Editing a nanobody against ureidoglycolate hydrolase

The target is a bacterial ureidoglycolate hydrolase, an enzyme of purine breakdown.

Target sequence: MEIKVKYPTPDNFTKFGTIVVPSFKESPATFSENHNYWHNVADISQLGEEGTVGFLEIKRKEREFVLDKIERHRYALETFIPISGVGIFCLAPATPDKNVPDISSIEAFWIDGTASFFLAPGVWHWLPFTLTPEMKFVLLLKKSTVEKDLEIVDLPEKVKIVLTK

Starting nanobody sequence: QVQLVESGGGLVQPGGSLRLSCAASRSISDFILTGWYRQAPGKERESVASHVDDRIAEYADSVKGRFTISRDNAKNTVYLQMNSLKPEDTAVYYCTTLADGSSSLSWGQGTQVTVSS

The two are predicted to dock like this:
Amino acid sequence: MEIKVKYPTPDNFTKFGTIVVPSFKESPATFSENHNYWHNVADISQLGEEGTVGFLEIKRKEREFVLDKIERHRYALETFIPISGVGIFCLAPATPDKNVPDISSIEAFWIDGTASFFLAPGVWHWLPFTLTPEMKFVLLLKKSTVEKDLEIVDLPEKVKIVLTK
Amino acid sequence: QVQLVESGGGLVQPGGSLRLSCAASRSISDFILTGWYRQAPGKERESVASHVDDRIAEYADSVKGRFTISRDNAKNTVYLQMNSLKPEDTAVYYCTTLADGSSSLSWGQGTQVTVSS
């Protein structure tokens, strides 16, 4: 199975959660000659009192652009805020009534530093593939997510990621 | 299919410099990625520098400030300038590319860099 990488947009990301990109339909909440501020662009209240910040560092090793595993967190949203690097994020919509993703629903998105990814609870994802020597992220999740809320599954077939400009 | 030929490796003392070259068999403007990997004895290959499209070059933390990747589109050549070399930089260095519409890297044969007193 092959999928092509694409850029995330507010319209194409809704099934996975919220994407924060530098292109808003609404007017800024506050502004001046040298700034614009949009408030309430994503809701993280689901994290509650267990909300925490993580730091993710990915180093590029000899790793093919092939997806054969995927994971989810049923009970927590997870936010990936890029700091540096370029890579690819593979996602599938949540499947609350199944223990596997719908493999035909897997999509691949560029991580180019211009967007932050606010994954809804249960959204399937995998460790980003990096094109640069390293990638770094600030993560928002629950304190218990890694230890108590992690499901990893093998895909029934390999998904080859085709990179396009 | 692209062929990549590295050159410029050799033996150098700590604190020295080398410039690696990689000649590509087709236009490097066609690639999503051009970059350099290295493999030290008994270790996995690791990326040390890359260009993705027209973006600013990115580097591994271990080589930042010492290594510079560049390219000459007219000559279809990618370069790696390595300054302030350390013994831990000793490795085989590989040029890599990723073509538009591809899912895998193309690799050169590699060039040995040895940093030793």

The site on the target combines nonpolar residues (F65, V86, L131, L163), a charged loop around R60 and E62, and the chain's end at K165. The binder meets it with its three CDR loops and part of its framework. Residues are numbered sequentially along each chain, without an antibody numbering scheme.

Nothing here is measured in a lab: both the structures and the effects of edits are computed. Each variant is built on, and compared with, the best design so far, called the incumbent.

1. With R55E/S103D/L105I installed, the nanobody is predicted to be an inferior binder. In CDR2, R55 rests against target V86 and D112 and hydrogen-bonds to the D112 backbone, whereas E55 holds no lasting contact, perhaps repelled by that aspartate. In CDR3, D103 forms a salt bridge with target K160 but also approaches the like-charged target E2, and position 105 still only brushes target R60. The edits' effects cannot be separated.

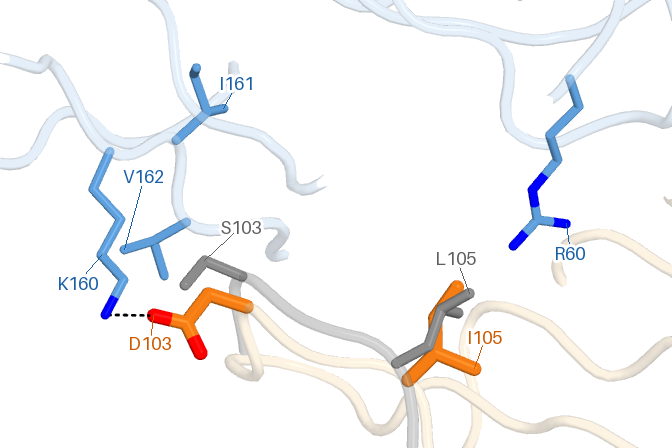
S103D and L105I, with old side chains gray and new ones orange, near target R60, K160, I161 and V162 in blue. Each close-up shows one of several predicted models, with close polar atoms joined by dashes; the discussion ignores those that don't recur across predictions.

2. Engineered into the incumbent, L33S tightens predicted binding and is carried forward. This CDR1 leucine lies against target L131, while serine has no steady partner. Elsewhere, the backbone of binder F31 gains a hydrogen bond to target K165, and binder D53 loses its packing there. Giving up a nonpolar contact is not an obvious gain; the smaller residue may let the loop settle differently.

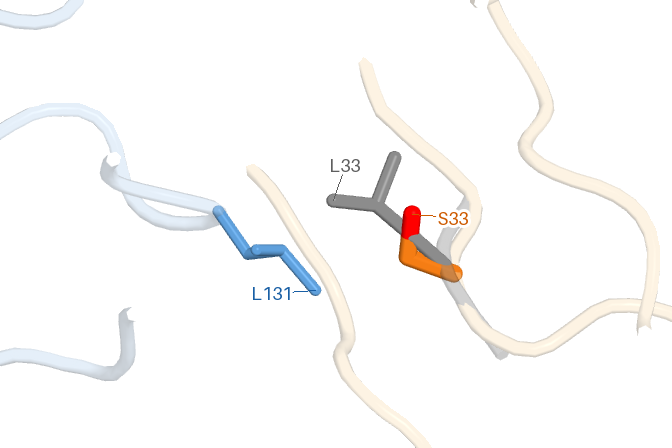
L33S beside target L131.

3. There is reason to expect that S50R makes binding much weaker. Both serine and arginine at this CDR2 position hydrogen-bond to the backbone of target L131, but binder R55 loses its packing on target V86 and its bond to target D112. A long, charged side chain probably fits poorly here and disturbs its neighbors.

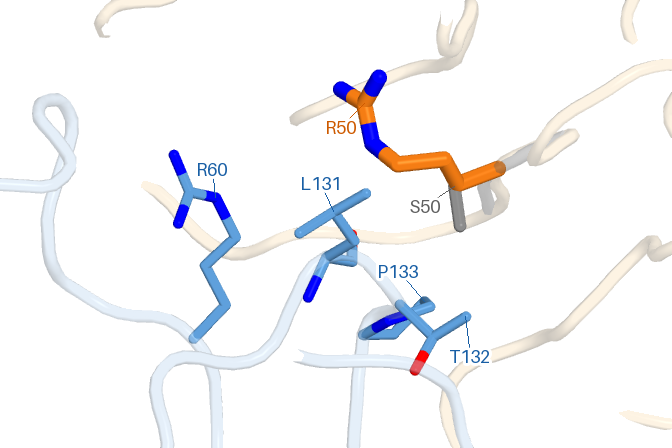
S50R among target R60, L131, T132 and P133.

4. Modelled engagement of the target by the V52M/R55F/G101K variant wanes. M52 keeps valine's contacts with target V86 and L131 and also reaches target W110. F55 lies against target V86 and D112 but cannot donate arginine's hydrogen bond, while K101 retains the backbone bond to target L163. The lost bond may contribute, though no edit is isolated.

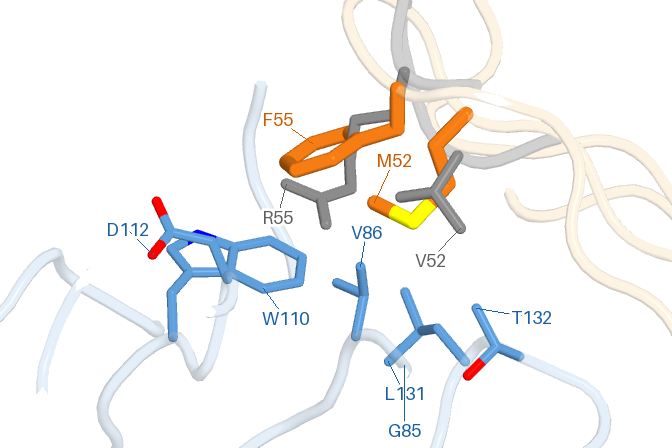
V52M and R55F with target V86, W110, D112 and L131.

5. S29D/D100E/S104A is predicted to be an affinity-enhancing change, and all three edits join the incumbent. In CDR3, D100 hydrogen-bonds to the backbone of target K165, whereas the longer E100 lies along target T164 and K165. Position 29 keeps its backbone bond to target K165, position 104 stays against target E64, and binder I32 gains target W110. Glutamate's reach may help, but the credit belongs to the set.

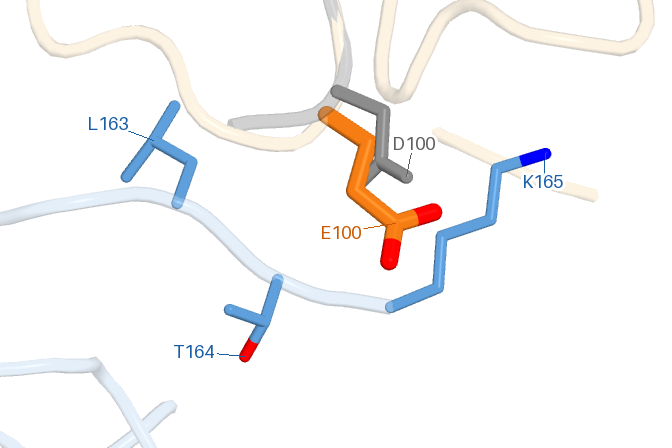
D100E beside target L163, T164 and K165.

6. Against the incumbent, F31I loses on predicted affinity. Either residue at this CDR1 position only grazes target K165, so local contacts do not explain the result. Farther away, binder Y37 loses a hydrogen bond to the backbone of target E62, while binder R45 gains a salt bridge with that glutamate.

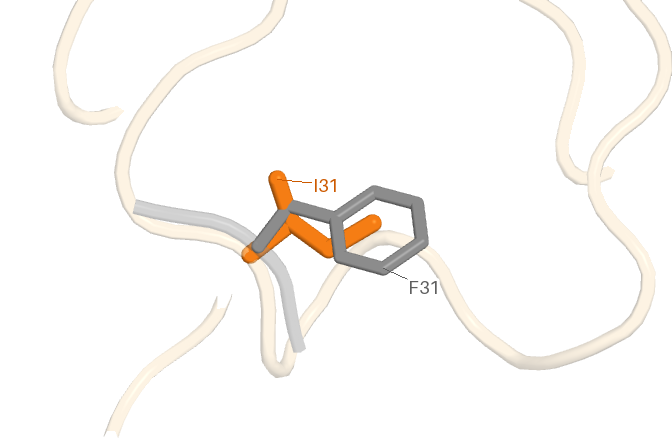
F31I, with no target residue near enough to draw.

7. With F31E installed, the nanobody is expected to be a roughly equivalent binder, and the incumbent stays. Glutamate, like phenylalanine, hardly meets target K165. Binder D53 gains a salt bridge to that lysine while binder D29 loses its backbone bond to it, shifts that may offset each other.

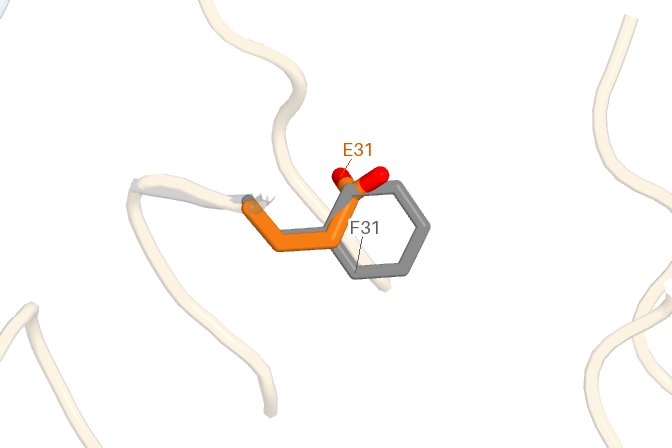
F31E, with no target residue within drawing range.

8. Introducing D30N into CDR1 loosens modelled binding. Aspartate and asparagine both make only glancing contact with target K165. Removing a negative charge near a lysine could cost some attraction, but no salt bridge is seen there to lose. Elsewhere, binder R55 slips off target V86.

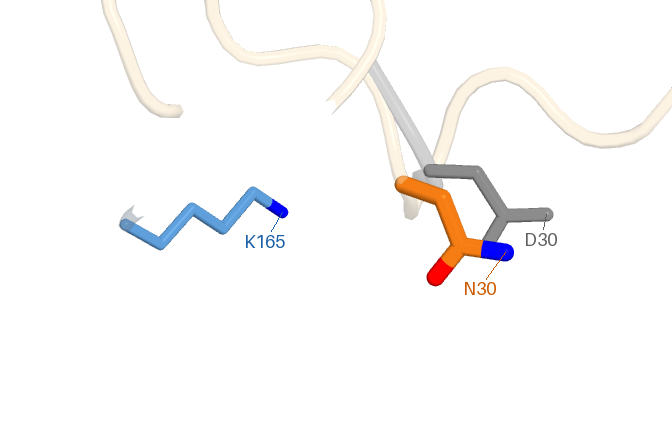
D30N near target K165.

9. S50W/L98S/L105R is expected to make binding far weaker, and the variant cannot be placed reliably on the target. In the incumbent, S50 bonds to the backbone of target L131, L98 nestles against target F65, L131 and L163, and L105 lies along target R63. Crowding at 50, lost nonpolar surface at 98 and charge repulsion at 105 are all plausible causes.

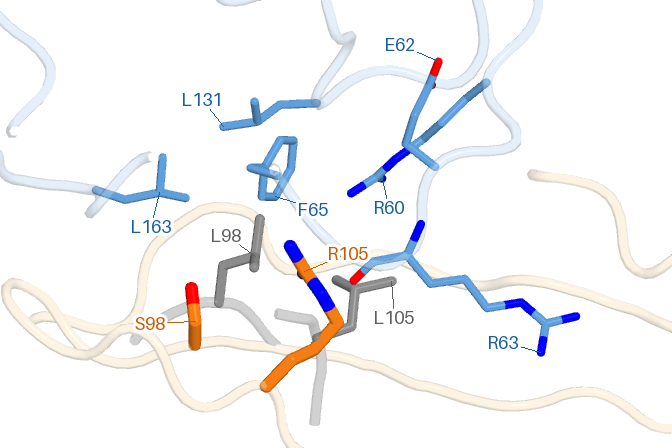
L105R and L98S laid onto the incumbent's pose, with target R60, R63, F65, L131 and L163.

10. Predicted engagement by the I32Y/L98M/L105R variant falls sharply. No trustworthy arrangement of the complex emerges, so its new contacts are unknown. Binder I32 normally fits against target W110, L163, T164 and K165, where tyrosine may be too large. L105R is shared with the previous variant, which makes it a suspect without establishing its role.

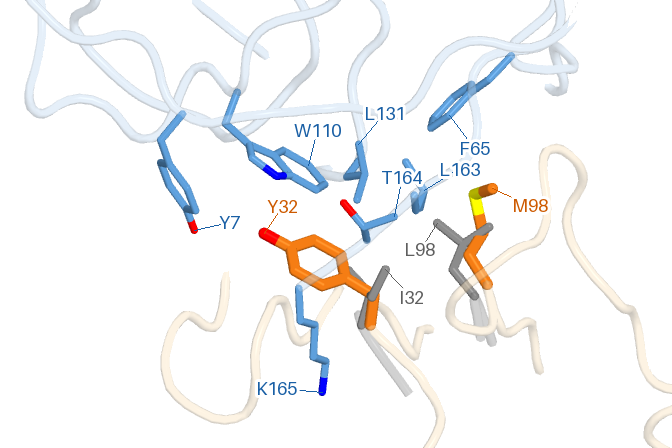
I32Y and L98M with target F65, W110, L131 and L163.

11. F31Y/E58T/Y59F is computed to be a strongly affinity-reducing change. Y31 gains a backbone hydrogen bond to target K165, T58 keeps glutamate's contact with target T132, and position 59 still skims target P133. Binder Y37 loses its bond to the target E62 backbone, but these modest shifts do not account for so large a drop.

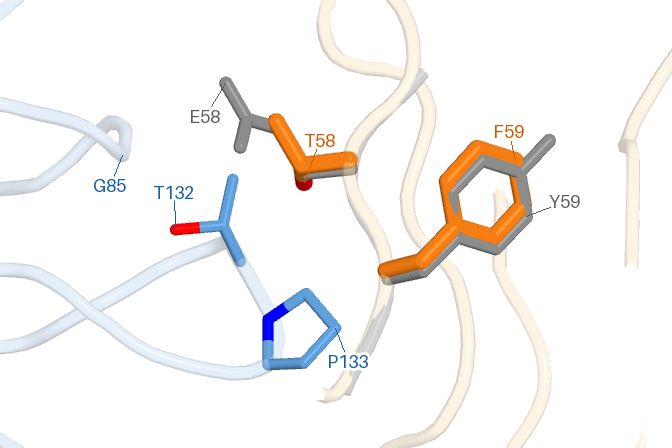
E58T and Y59F near target G85, T132 and P133.

12. Against the incumbent, L105N loses heavily on predicted affinity. The CDR3 leucine packs against target R63 and pairs with it backbone to backbone. Asparagine instead hydrogen-bonds to target R60, and binder W107 also leaves target R63. A new polar bond seems a poor substitute for leucine, whose nonpolar bulk may help position CDR3.

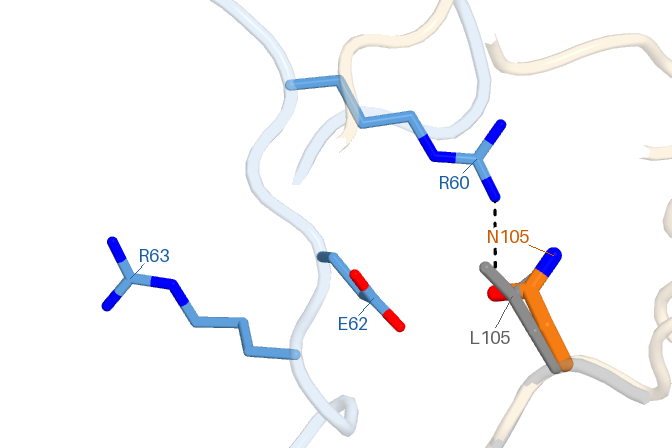
L105N beside target R60, E62 and R63.

13. With D54G/R55H/A57P installed in CDR2, the nanobody is predicted to be a superior binder and becomes the incumbent. H55 stays against target V86 and D112 without arginine's hydrogen bond, so that bond is not essential. Positions 54 and 57 have no stable target contact before or after, but glycine and proline may reshape the loop. Binder D53 gains a salt bridge with target K165, and binder E100 bonds to that residue's backbone. Which edit matters most is unresolved.

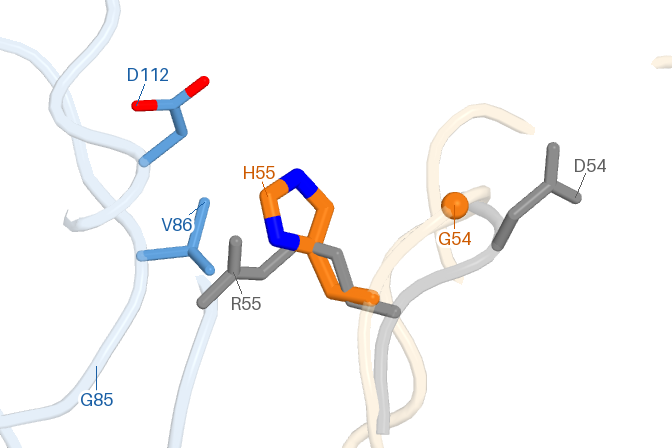
R55H and D54G near target G85, V86 and D112.

14. Built into the new incumbent, Y59R loosens predicted binding. This CDR2 tyrosine scarcely reaches target P133, and arginine adds only a marginal contact with target E134. Binder D61 gains a backbone bond to target E134 and a salt bridge with target K136, so the contacts leave the decline unexplained.

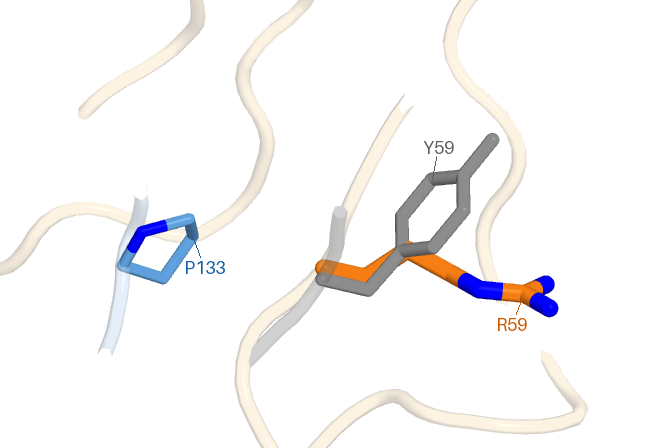
Y59R beside target P133.

15. F31I/A99L/A104S is expected to make binding neither appreciably stronger nor weaker, and is not kept. Position 31 retains a backbone bond to target K165, position 99 remains at the fringe of target L163, and position 104 stays against target E64. F31I was unfavorable alone, so either its companions or the newer background may compensate.

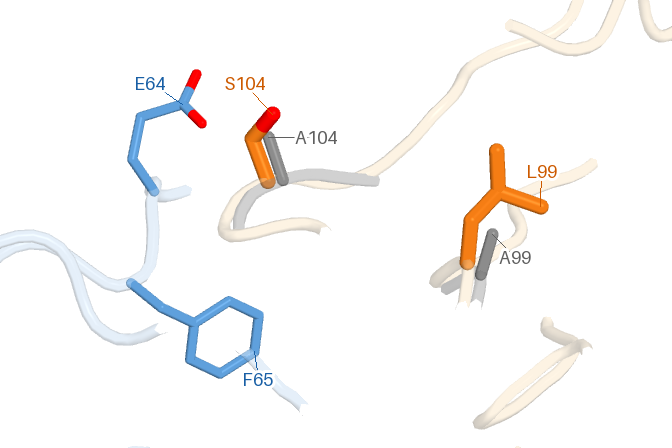
A104S and A99L near target E64 and F65.

16. Modelled engagement by the I32P variant drops steeply. Isoleucine spans target W110, L163, T164 and K165, while proline keeps only L163. Binder E100 also loses its bond to the target K165 backbone. Proline's shorter reach and constrained backbone probably undo the fit of CDR1 against the end of the target chain.

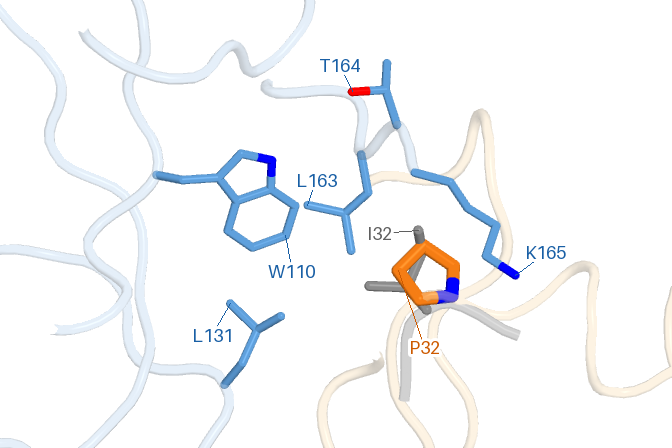
I32P among target W110, L131, L163, T164 and K165.

17. D30E/G101D/L105N is predicted to reduce affinity greatly. Position 30 remains peripheral to target K165, and D101 preserves the backbone bond to target L163. L105, which in this incumbent only brushes target R60, gives way to an asparagine that hydrogen-bonds to it, while binder E100 loses target T164 and K165. L105N is the likeliest cause, given its effect alone in variant 12.

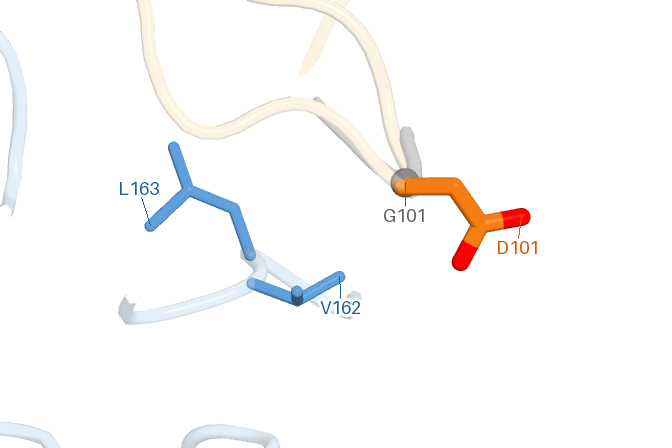
G101D beside target V162 and L163.

The best design is variant 13, which carries S29D/L33S/D54G/R55H/A57P/D100E/S104A. It is predicted to bind far better than the starting nanobody, and its interface is modelled with confidence.

Final sequence: QVQLVESGGGLVQPGGSLRLSCAASRSIDDFISTGWYRQAPGKERESVASHVDGHIPEYADSVKGRFTISRDNAKNTVYLQMNSLKPEDTAVYYCTTLAEGSSALSWGQGTQVTVSS

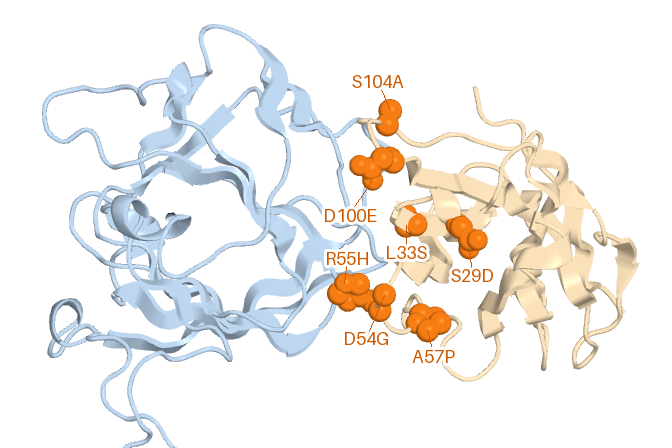
The whole final complex, with the target pale blue, the binder pale orange and side chains that differ from the start as orange spheres.

The predictions favor a binder that covers the target's nonpolar residues with aliphatic side chains: I32 on target W110 and L163, V52 on target V86 and L131, and L98 on target F65, L131 and L163. Binder residues 101 to 103 add backbone pairing with target L163 and F65. Around this core, the acidic D53 and E100 and the CDR1 backbone hold target K165, while framework Y37, E44 and R45 meet target R60, K61 and E62.

They also favor small serines at binder positions 33 and 50 and leucine at 105. Histidine at 55 suits target V86 and D112, at least alongside G54 and P57. The clearest things to avoid are a bulky residue at 50, proline at 32 and a polar replacement at 105. D30N and Y59R, and F31I on its own, are also predicted to weaken binding, so a position that hardly meets the target is not necessarily free to change.